Interviewer: The target is a cupin type-2 domain-containing protein from Pseudomonadota.

Target sequence: MALKVHNLLDSINVTPGSVPKINLLMTDDLASDVYYFEANSVLDWHRHPNGDQVFYFMQGEGTFYLQEEGGAEESVAVKAGSVVLAPKGTWHKVVAGNATMVAAQATKAGAGMEQRG

Starting antibody Fv, numbered sequentially along each chain: VH: EVQLQESGPSLVKPSQTLSLTCSVTGDSVTKLFWSWIRKFPGNKLEYMGYIDMDGQTYYHPSLKSRISITRDTSKNQYYLQLNSVTTEDTATYYCASDSRGVWGAGTTVTVSS VL: DIVLTQSPATLSVTPGDSVSLSCRASQSVSKSLHWYQQKSHESPRLLIKYTSTLLSGIPSRFSGSGSGTDFTLSINSVETEDFGMYFCQQIHTNSVTFGGGTKLEIK

Modelled complex:
Amino acid sequence: MALKVHNLLDSINVTPGSVPKINLLMTDDLASDVYYFEANSVLDWHRHPNGDQVFYFMQGEGTFYLQEEGGAEESVAVKAGSVVLAPKGTWHKVVAGNATMVAAQATKAGAGMEQRG
Amino acid sequence: EVQLQESGPSLVKPSQTLSLTCSVTGDSVTKLFWSWIRKFPGNKLEYMGYIDMDGQTYYHPSLKSRISITRDTSKNQYYLQLNSVTTEDTATYYCASDSRGVWGAGTTVTVSS
Amino acid sequence: DIVLTQSPATLSVTPGDSVSLSCRASQSVSKSLHWYQQKSHESPRLLIKYTSTLLSGIPSRFSGSGSGTDFTLSINSVETEDFGMYFCQQIHTNSVTFGGGTKLEIK
Repeated sequence: MALKVHNLLDSINVTPGSVPKINLLMTDDLASDVYYFEANSVLDWHRHPNGDQVFYFMQGEGTFYLQEEGGAEESVAVKAGSVVLAPKGTWHKVVAGNATMVAAQATKAGAGMEQRG
Repeated sequence: EVQLQESGPSLVKPSQTLSLTCSVTGDSVTKLFWSWIRKFPGNKLEYMGYIDMDGQTYYHPSLKSRISITRDTSKNQYYLQLNSVTTEDTATYYCASDSRGVWGAGTTVTVSS
Repeated sequence: DIVLTQSPATLSVTPGDSVSLSCRASQSVSKSLHWYQQKSHESPRLLIKYTSTLLSGIPSRFSGSGSGTDFTLSINSVETEDFGMYFCQQIHTNSVTFGGGTKLEIK
């Protein structure tokens, strides 16, 4: 296994009109990805039925939303340095504020993905 | 197509509250981001803040103690309230859709005794 | 705050000329820079977002380039409708700032 390093802030690659997931690392146990959010963009409600996911916010500000099935919606302001857990089976949405936002995530491999709606 | 129109007083006295309305047509205030931007004499622009599709707000730190941005979804309007104004708040005020890159025509507000 | 310096302050040209407008940031903004046009008696109009992405409906004679601290808006063969003010805006930080503008005027 070769030692790998990625610097998420050296080349911030926004794709206007979308928030594509960019895979950085993949093993049998974990996936690590980055999102480069355009200002005012949304990673809409979705969940990972079979694994937890952790977000690390690297740059910019925004709002992280979480909702358990049948439960109340919760939200928290996020900024560079924020770390947020999306537990398996819970819905989450991420909204970037008025500037570019960089968020990394680590997800259990095989967690799956389900869009809401 | 999205259209925005500012309305409110053109003259406000120092220490009073400036209140402006933005009327939006062609899209819902519950979608996208809706901002207030002002242009001072001398053409300097200042981004004041926004309200997003979910009602969350952002305010420029220099204004954070005096600014409020709210909305009325039934009227498809959003509002600027700026407290304790001084003559330095004299400017043309624009409402804008950041996502669409579309601004209103602007309304000039003079703060004077 | 990130200061955006636009040059020249005024650019006088004849229709048909090709021009370049400069925007320089006081620190790197990566590619997070937008360009606006404001003609007399009109509201500002977004031309280009994220350095080089033209908005729908903007003529292909407009283009943007740059990265980090140095950015350029280019107009290939200026038309009479292009005269007016041009502003850059950085959206690298949430304390969003604008440049002072370049006036493009007829010679």

Designer: Every structure and binding change discussed here is a computed prediction, not a measurement.

Interviewer: What does light N94L do, in CDR-L3?

Designer: Predicted affinity falls sharply. The asparagine lies against target E61 and A99 and hydrogen-bonds to the E61 backbone and to target N98. With leucine, no reliable binding arrangement emerges. Leucine is similar in size but has no polar side-chain atoms, which this spot probably needs.

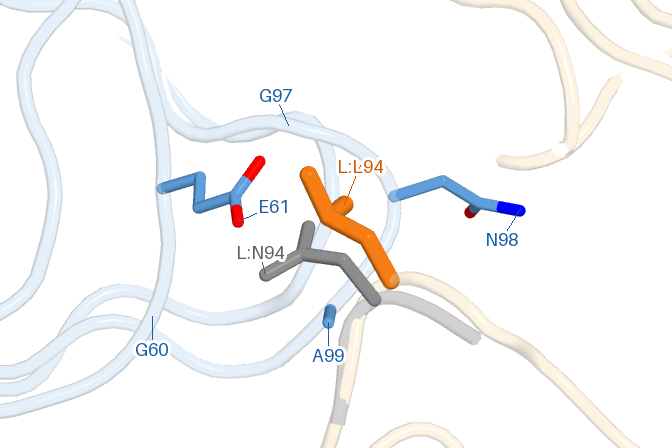
Light N94L near target E61, N98 and A99, with the old side chain gray, the new one orange and target residues blue. In every panel, a dashed line is a polar contact in that particular model; the text counts only contacts that most of the models share.

Interviewer: How about light Y50K/V96S?

Designer: The pair is expected to hurt badly, leaving the placement on the target uncertain. Light Y50, in CDR-L2, covers target V14, P16 and E38 and hydrogen-bonds to T100 and the A39 backbone. Light V96 rests on target N98. Lysine lacks the flat ring and serine offers less nonpolar surface, so either could be responsible.

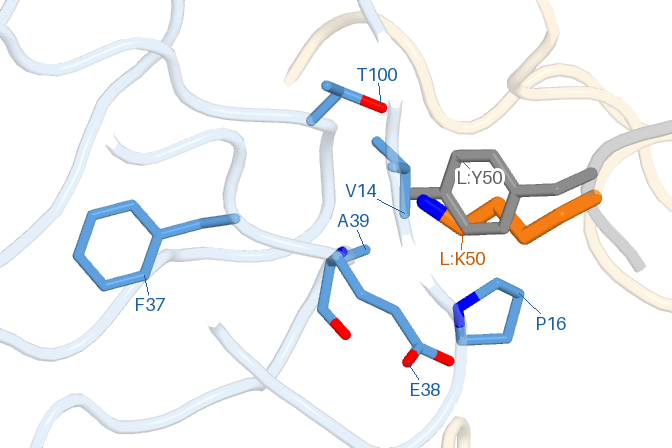
Light Y50K, overlaid on the baseline pose, near target V14, P16, E38, A39 and T100.

Interviewer: And heavy Y50H/D98R?

Designer: That is predicted to weaken binding greatly, with no dependable complex. Heavy Y50, in CDR-H2, sits against target G97 and N98, while heavy D98, in CDR-H3, only grazes N40. A smaller ring and a bulky charge reversal arrive together, so I cannot separate their effects.

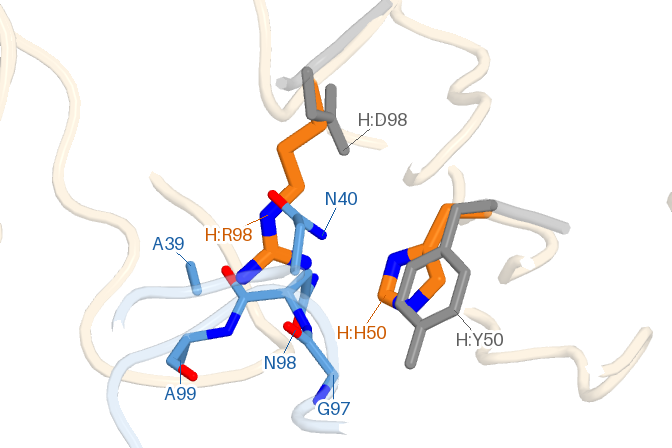
Heavy Y50H/D98R, overlaid on the baseline pose, near target N40, G97 and N98.

Interviewer: What happens with heavy F33E and light I91P together?

Designer: Predicted affinity decreases steeply, and the mutant has no clear binding mode. Heavy F33, in CDR-H1, presses on target N40, V95 and G97, where glutamate could bury an unpaired charge. Light I91 hydrogen-bonds through its backbone to target T100, and proline could distort that backbone.

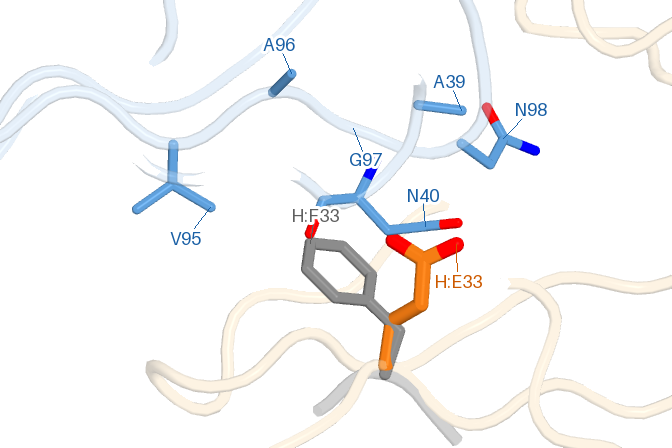
Heavy F33E, overlaid on the baseline pose, near target N40, V95 and G97.

Interviewer: What about light S30G/Y50H?

Designer: It is predicted to impair binding severely, again without a trustworthy placement. Light S30, in CDR-L1, merely brushes target I12. Histidine keeps a ring at light 50 but probably cannot reach as far as tyrosine's hydroxyl. That is my suspicion, though glycine may also loosen its loop.

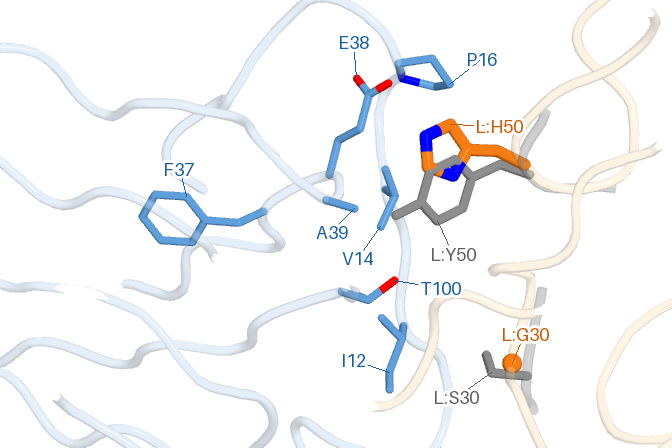
Light S30G/Y50H, overlaid on the baseline pose, near target I12, V14, P16, E38 and T100.

Interviewer: What does heavy R100Y do, in CDR-H3?

Designer: Predicted affinity rises, and this mutant becomes the baseline. Neither arginine nor tyrosine makes a lasting contact with the target, so contacts do not explain the gain. An effect on the loop's shape is possible.

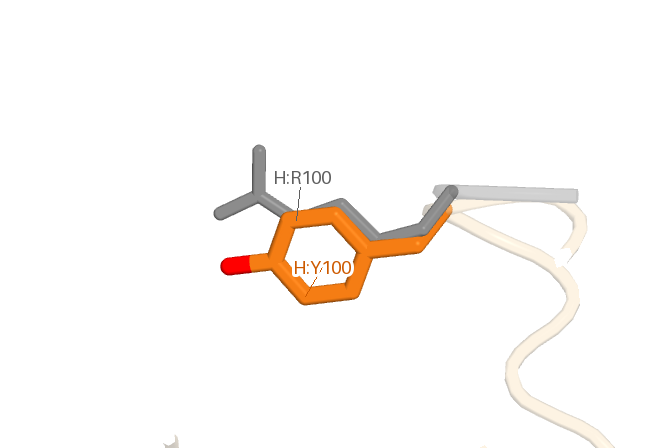
Heavy R100Y, with no target residue close enough to be drawn.

Interviewer: And light T53E, in CDR-L2?

Designer: It is expected to hurt considerably. Glutamate still touches target P16, as threonine does, but brings a negative charge close to target E38. Light K49 and Y50 also lose their contact with P16. Repulsion probably unsettles this patch, where light K49 supplies E38 with an opposite charge.

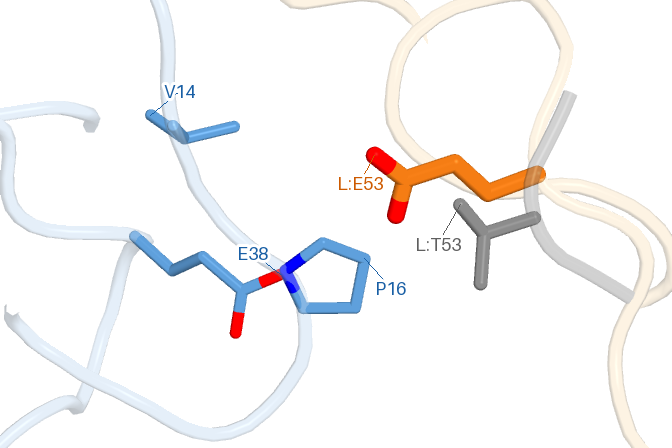
Light T53E near target V14, P16 and E38.

Interviewer: How does heavy D98I fare?

Designer: Predicted affinity falls a long way. Aspartate skims target N40 and N98, and isoleucine skims only N40. Elsewhere, heavy F33 leaves target G97, light N94 trades hydrogen bonds to N98 and the E61 backbone for others, and heavy Y47 gains one to N98. The aspartate may help position its neighbours, but these shifts do not clearly account for so large a loss.

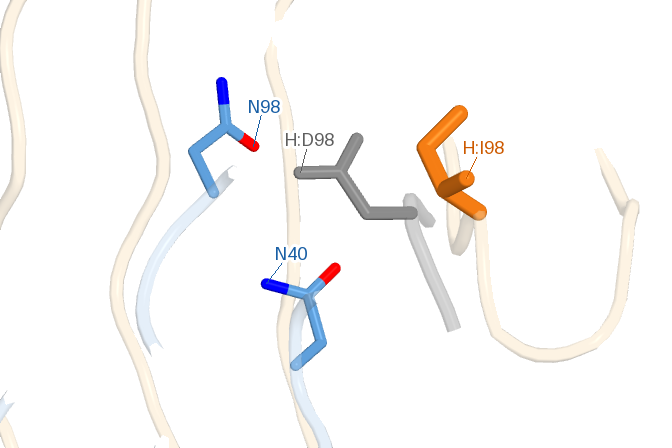
Heavy D98I near target N40 and N98.

Interviewer: What about light Y50T?

Designer: It is predicted to weaken binding drastically, and no convincing complex forms. Threonine keeps a hydroxyl, but seems far too short to cover target V14, P16 and E38 while reaching A39 and T100. As a lone edit, it shows that replacing this tyrosine can be enough to lose the modelled interface.

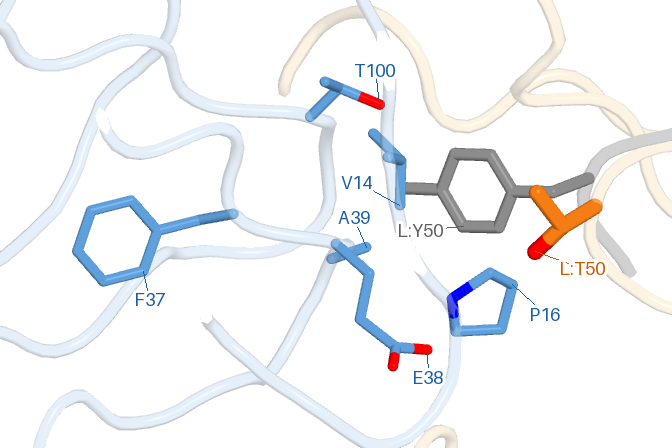
Light Y50T, overlaid on the baseline pose, near target V14, P16, E38, A39 and T100.

Interviewer: And light I91V, in CDR-L3?

Designer: That is predicted to improve binding, so it joins heavy R100Y in the baseline. Valine keeps isoleucine's backbone hydrogen bonding to target T100. The smaller branched side chain may fit more comfortably, although the unchanged contacts cannot confirm that.

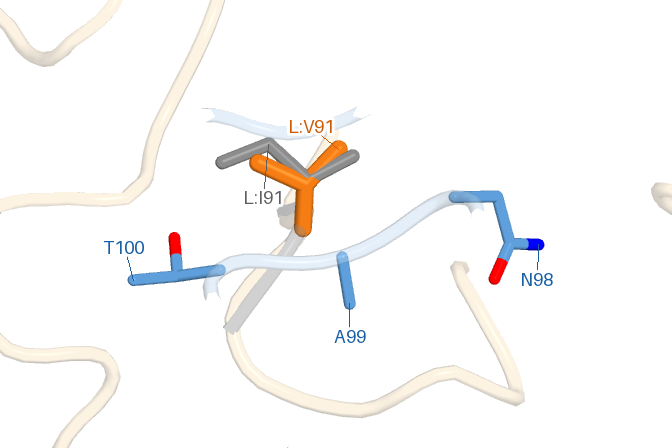
Light I91V near target N98, A99 and T100.

Interviewer: What does light N94R do?

Designer: Predicted affinity decreases markedly. Arginine forms a salt bridge with target E61, and heavy M53 and D98 gain contact with target V95 and N40, respectively. But asparagine's side-chain hydrogen bonds to N98 and the E61 backbone disappear, along with its packing on A99, while the backbone bond to N98 remains. In this loop, the charge pair apparently does not repay those losses.

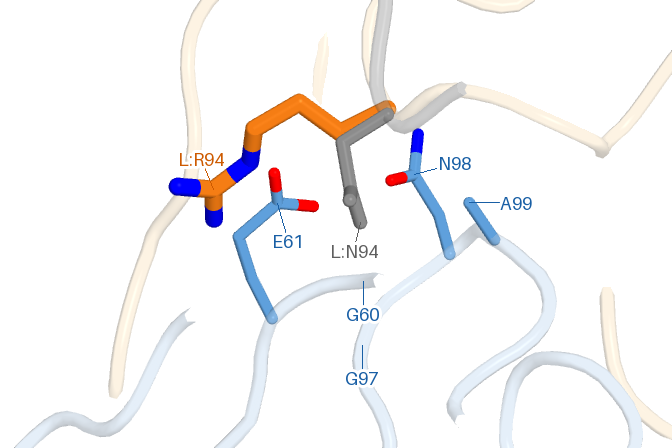
Light N94R near target E61, N98 and A99.

Interviewer: How about heavy D54S, in CDR-H2?

Designer: It is expected to hurt, though less drastically. Serine preserves aspartate's packing and hydrogen bond with target Y65 but gives up the salt bridge to K93. Heavy M53 picks up contact with target V42, yet the lost charge pairing seems to matter more.

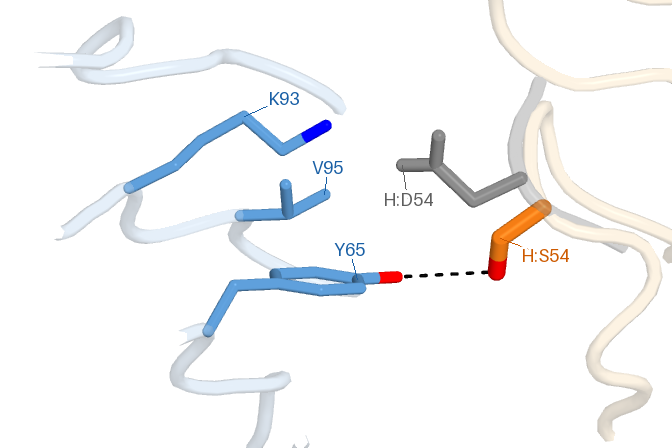
Heavy D54S near target Y65, K93 and V95.

Interviewer: And light Y50A/T93V?

Designer: Predicted affinity falls heavily, with no credible placement. Alanine removes the ring and hydroxyl that engage the target around P16 and E38, while light T93 has only a glancing contact with target A99. Given light Y50T, the missing tyrosine is the likelier cause, although the valine's share is unknown.

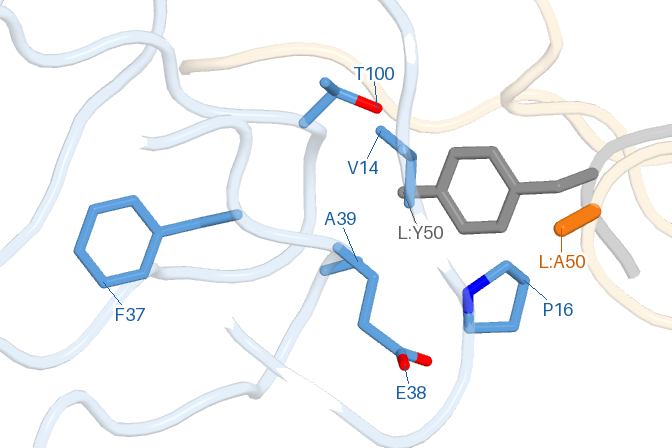
Light Y50A, overlaid on the baseline pose, near target V14, P16, E38, A39 and T100.

Interviewer: What happens with light N94R/S95P?

Designer: Predicted affinity increases, and both edits enter the baseline. Arginine again gives up asparagine's contacts with target A99 and the E61 backbone and forms a salt bridge with E61, but now its side chain hydrogen-bonds to N98. Heavy Q56 also gains a hydrogen bond to target Y65.

Neither serine nor proline at light 95 holds a contact with the target. Since N94R alone is predicted to hurt this same baseline, proline makes the difference, perhaps by shaping CDR-L3 so that arginine fits. What proline would do alone is unknown.

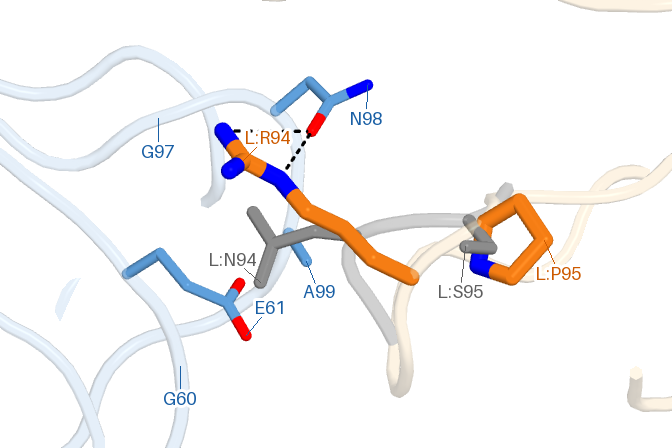
Light N94R/S95P near target E61, N98 and A99.

Interviewer: What about heavy F33L with light V96L?

Designer: The combination is predicted to impair binding substantially. Leucine at heavy 33 keeps target N40 and G97 but exchanges V95 for N98, while the longer light L96 touches A99 as well as N98. Heavy M53 gains contact with V95, but heavy Y50 leaves G97, heavy D54 loses its salt bridge to K93, and heavy Q56 loses its bond to Y65. The altered shapes seem to displace CDR-H2, though neither edit can be blamed individually.

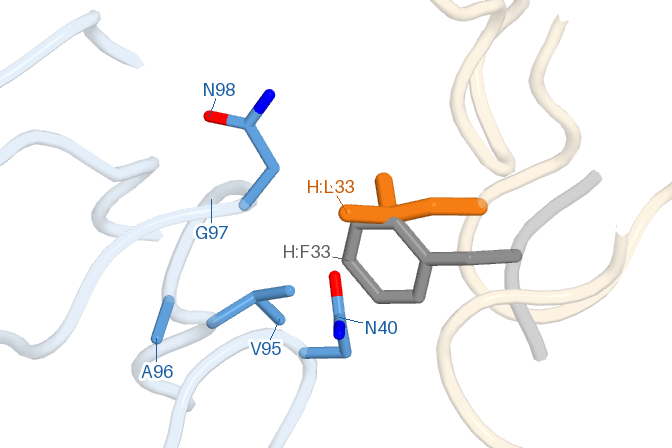
Heavy F33L near target N40, V95, G97 and N98.

Interviewer: Which design is best overall?

Designer: The one carrying heavy R100Y and light I91V/N94R/S95P. Its predicted affinity is far above the starting antibody's, and its interface is modelled with confidence.

Its sequence is: VH: EVQLQESGPSLVKPSQTLSLTCSVTGDSVTKLFWSWIRKFPGNKLEYMGYIDMDGQTYYHPSLKSRISITRDTSKNQYYLQLNSVTTEDTATYYCASDSYGVWGAGTTVTVSS VL: DIVLTQSPATLSVTPGDSVSLSCRASQSVSKSLHWYQQKSHESPRLLIKYTSTLLSGIPSRFSGSGSGTDFTLSINSVETEDFGMYFCQQVHTRPVTFGGGTKLEIK

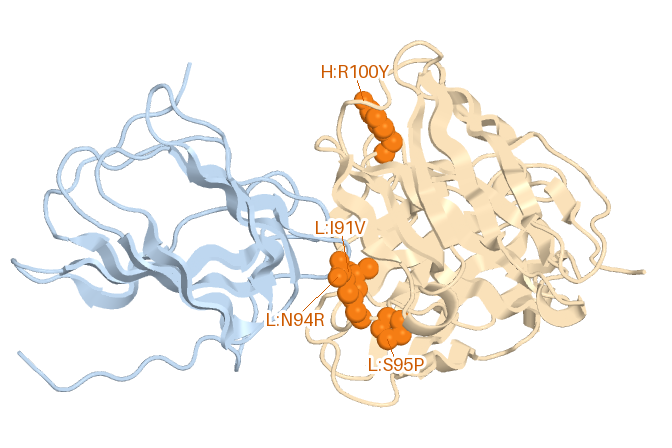
The whole final complex, with the target pale blue, the antibody pale orange and side chains that differ from the start as orange spheres.

Interviewer: What does this target want from a binder?

Designer: The predictions favor a close fit around the target loop from G97 to T100. Heavy F33, Y47, Y50 and Y58 supply aromatic surfaces around G97 and N98, joined by a compact valine at light 96. Light V91 offers backbone hydrogen bonding to T100, and light S32 adds a polar partner. Light 50 favors tyrosine, whose ring and hydroxyl span V14, P16, E38, A39 and T100. Every mutant replacing it loses a reliable complex.

Around that core, the predictions favor complementary charges: heavy D54 for target K93, light K49 for E38, and light R94 for E61, provided proline follows it. Light 94 does best with a side chain that hydrogen-bonds to N98. Tyrosine at heavy 100 and aspartate at heavy 98 are also preferred, despite little or no target contact.

They argue against a negative charge beside target E38, leucine at light 94 and reshaping heavy 33 and light 96 together. Above all, they disfavor gaining a salt bridge at the cost of the hydrogen bonds around it.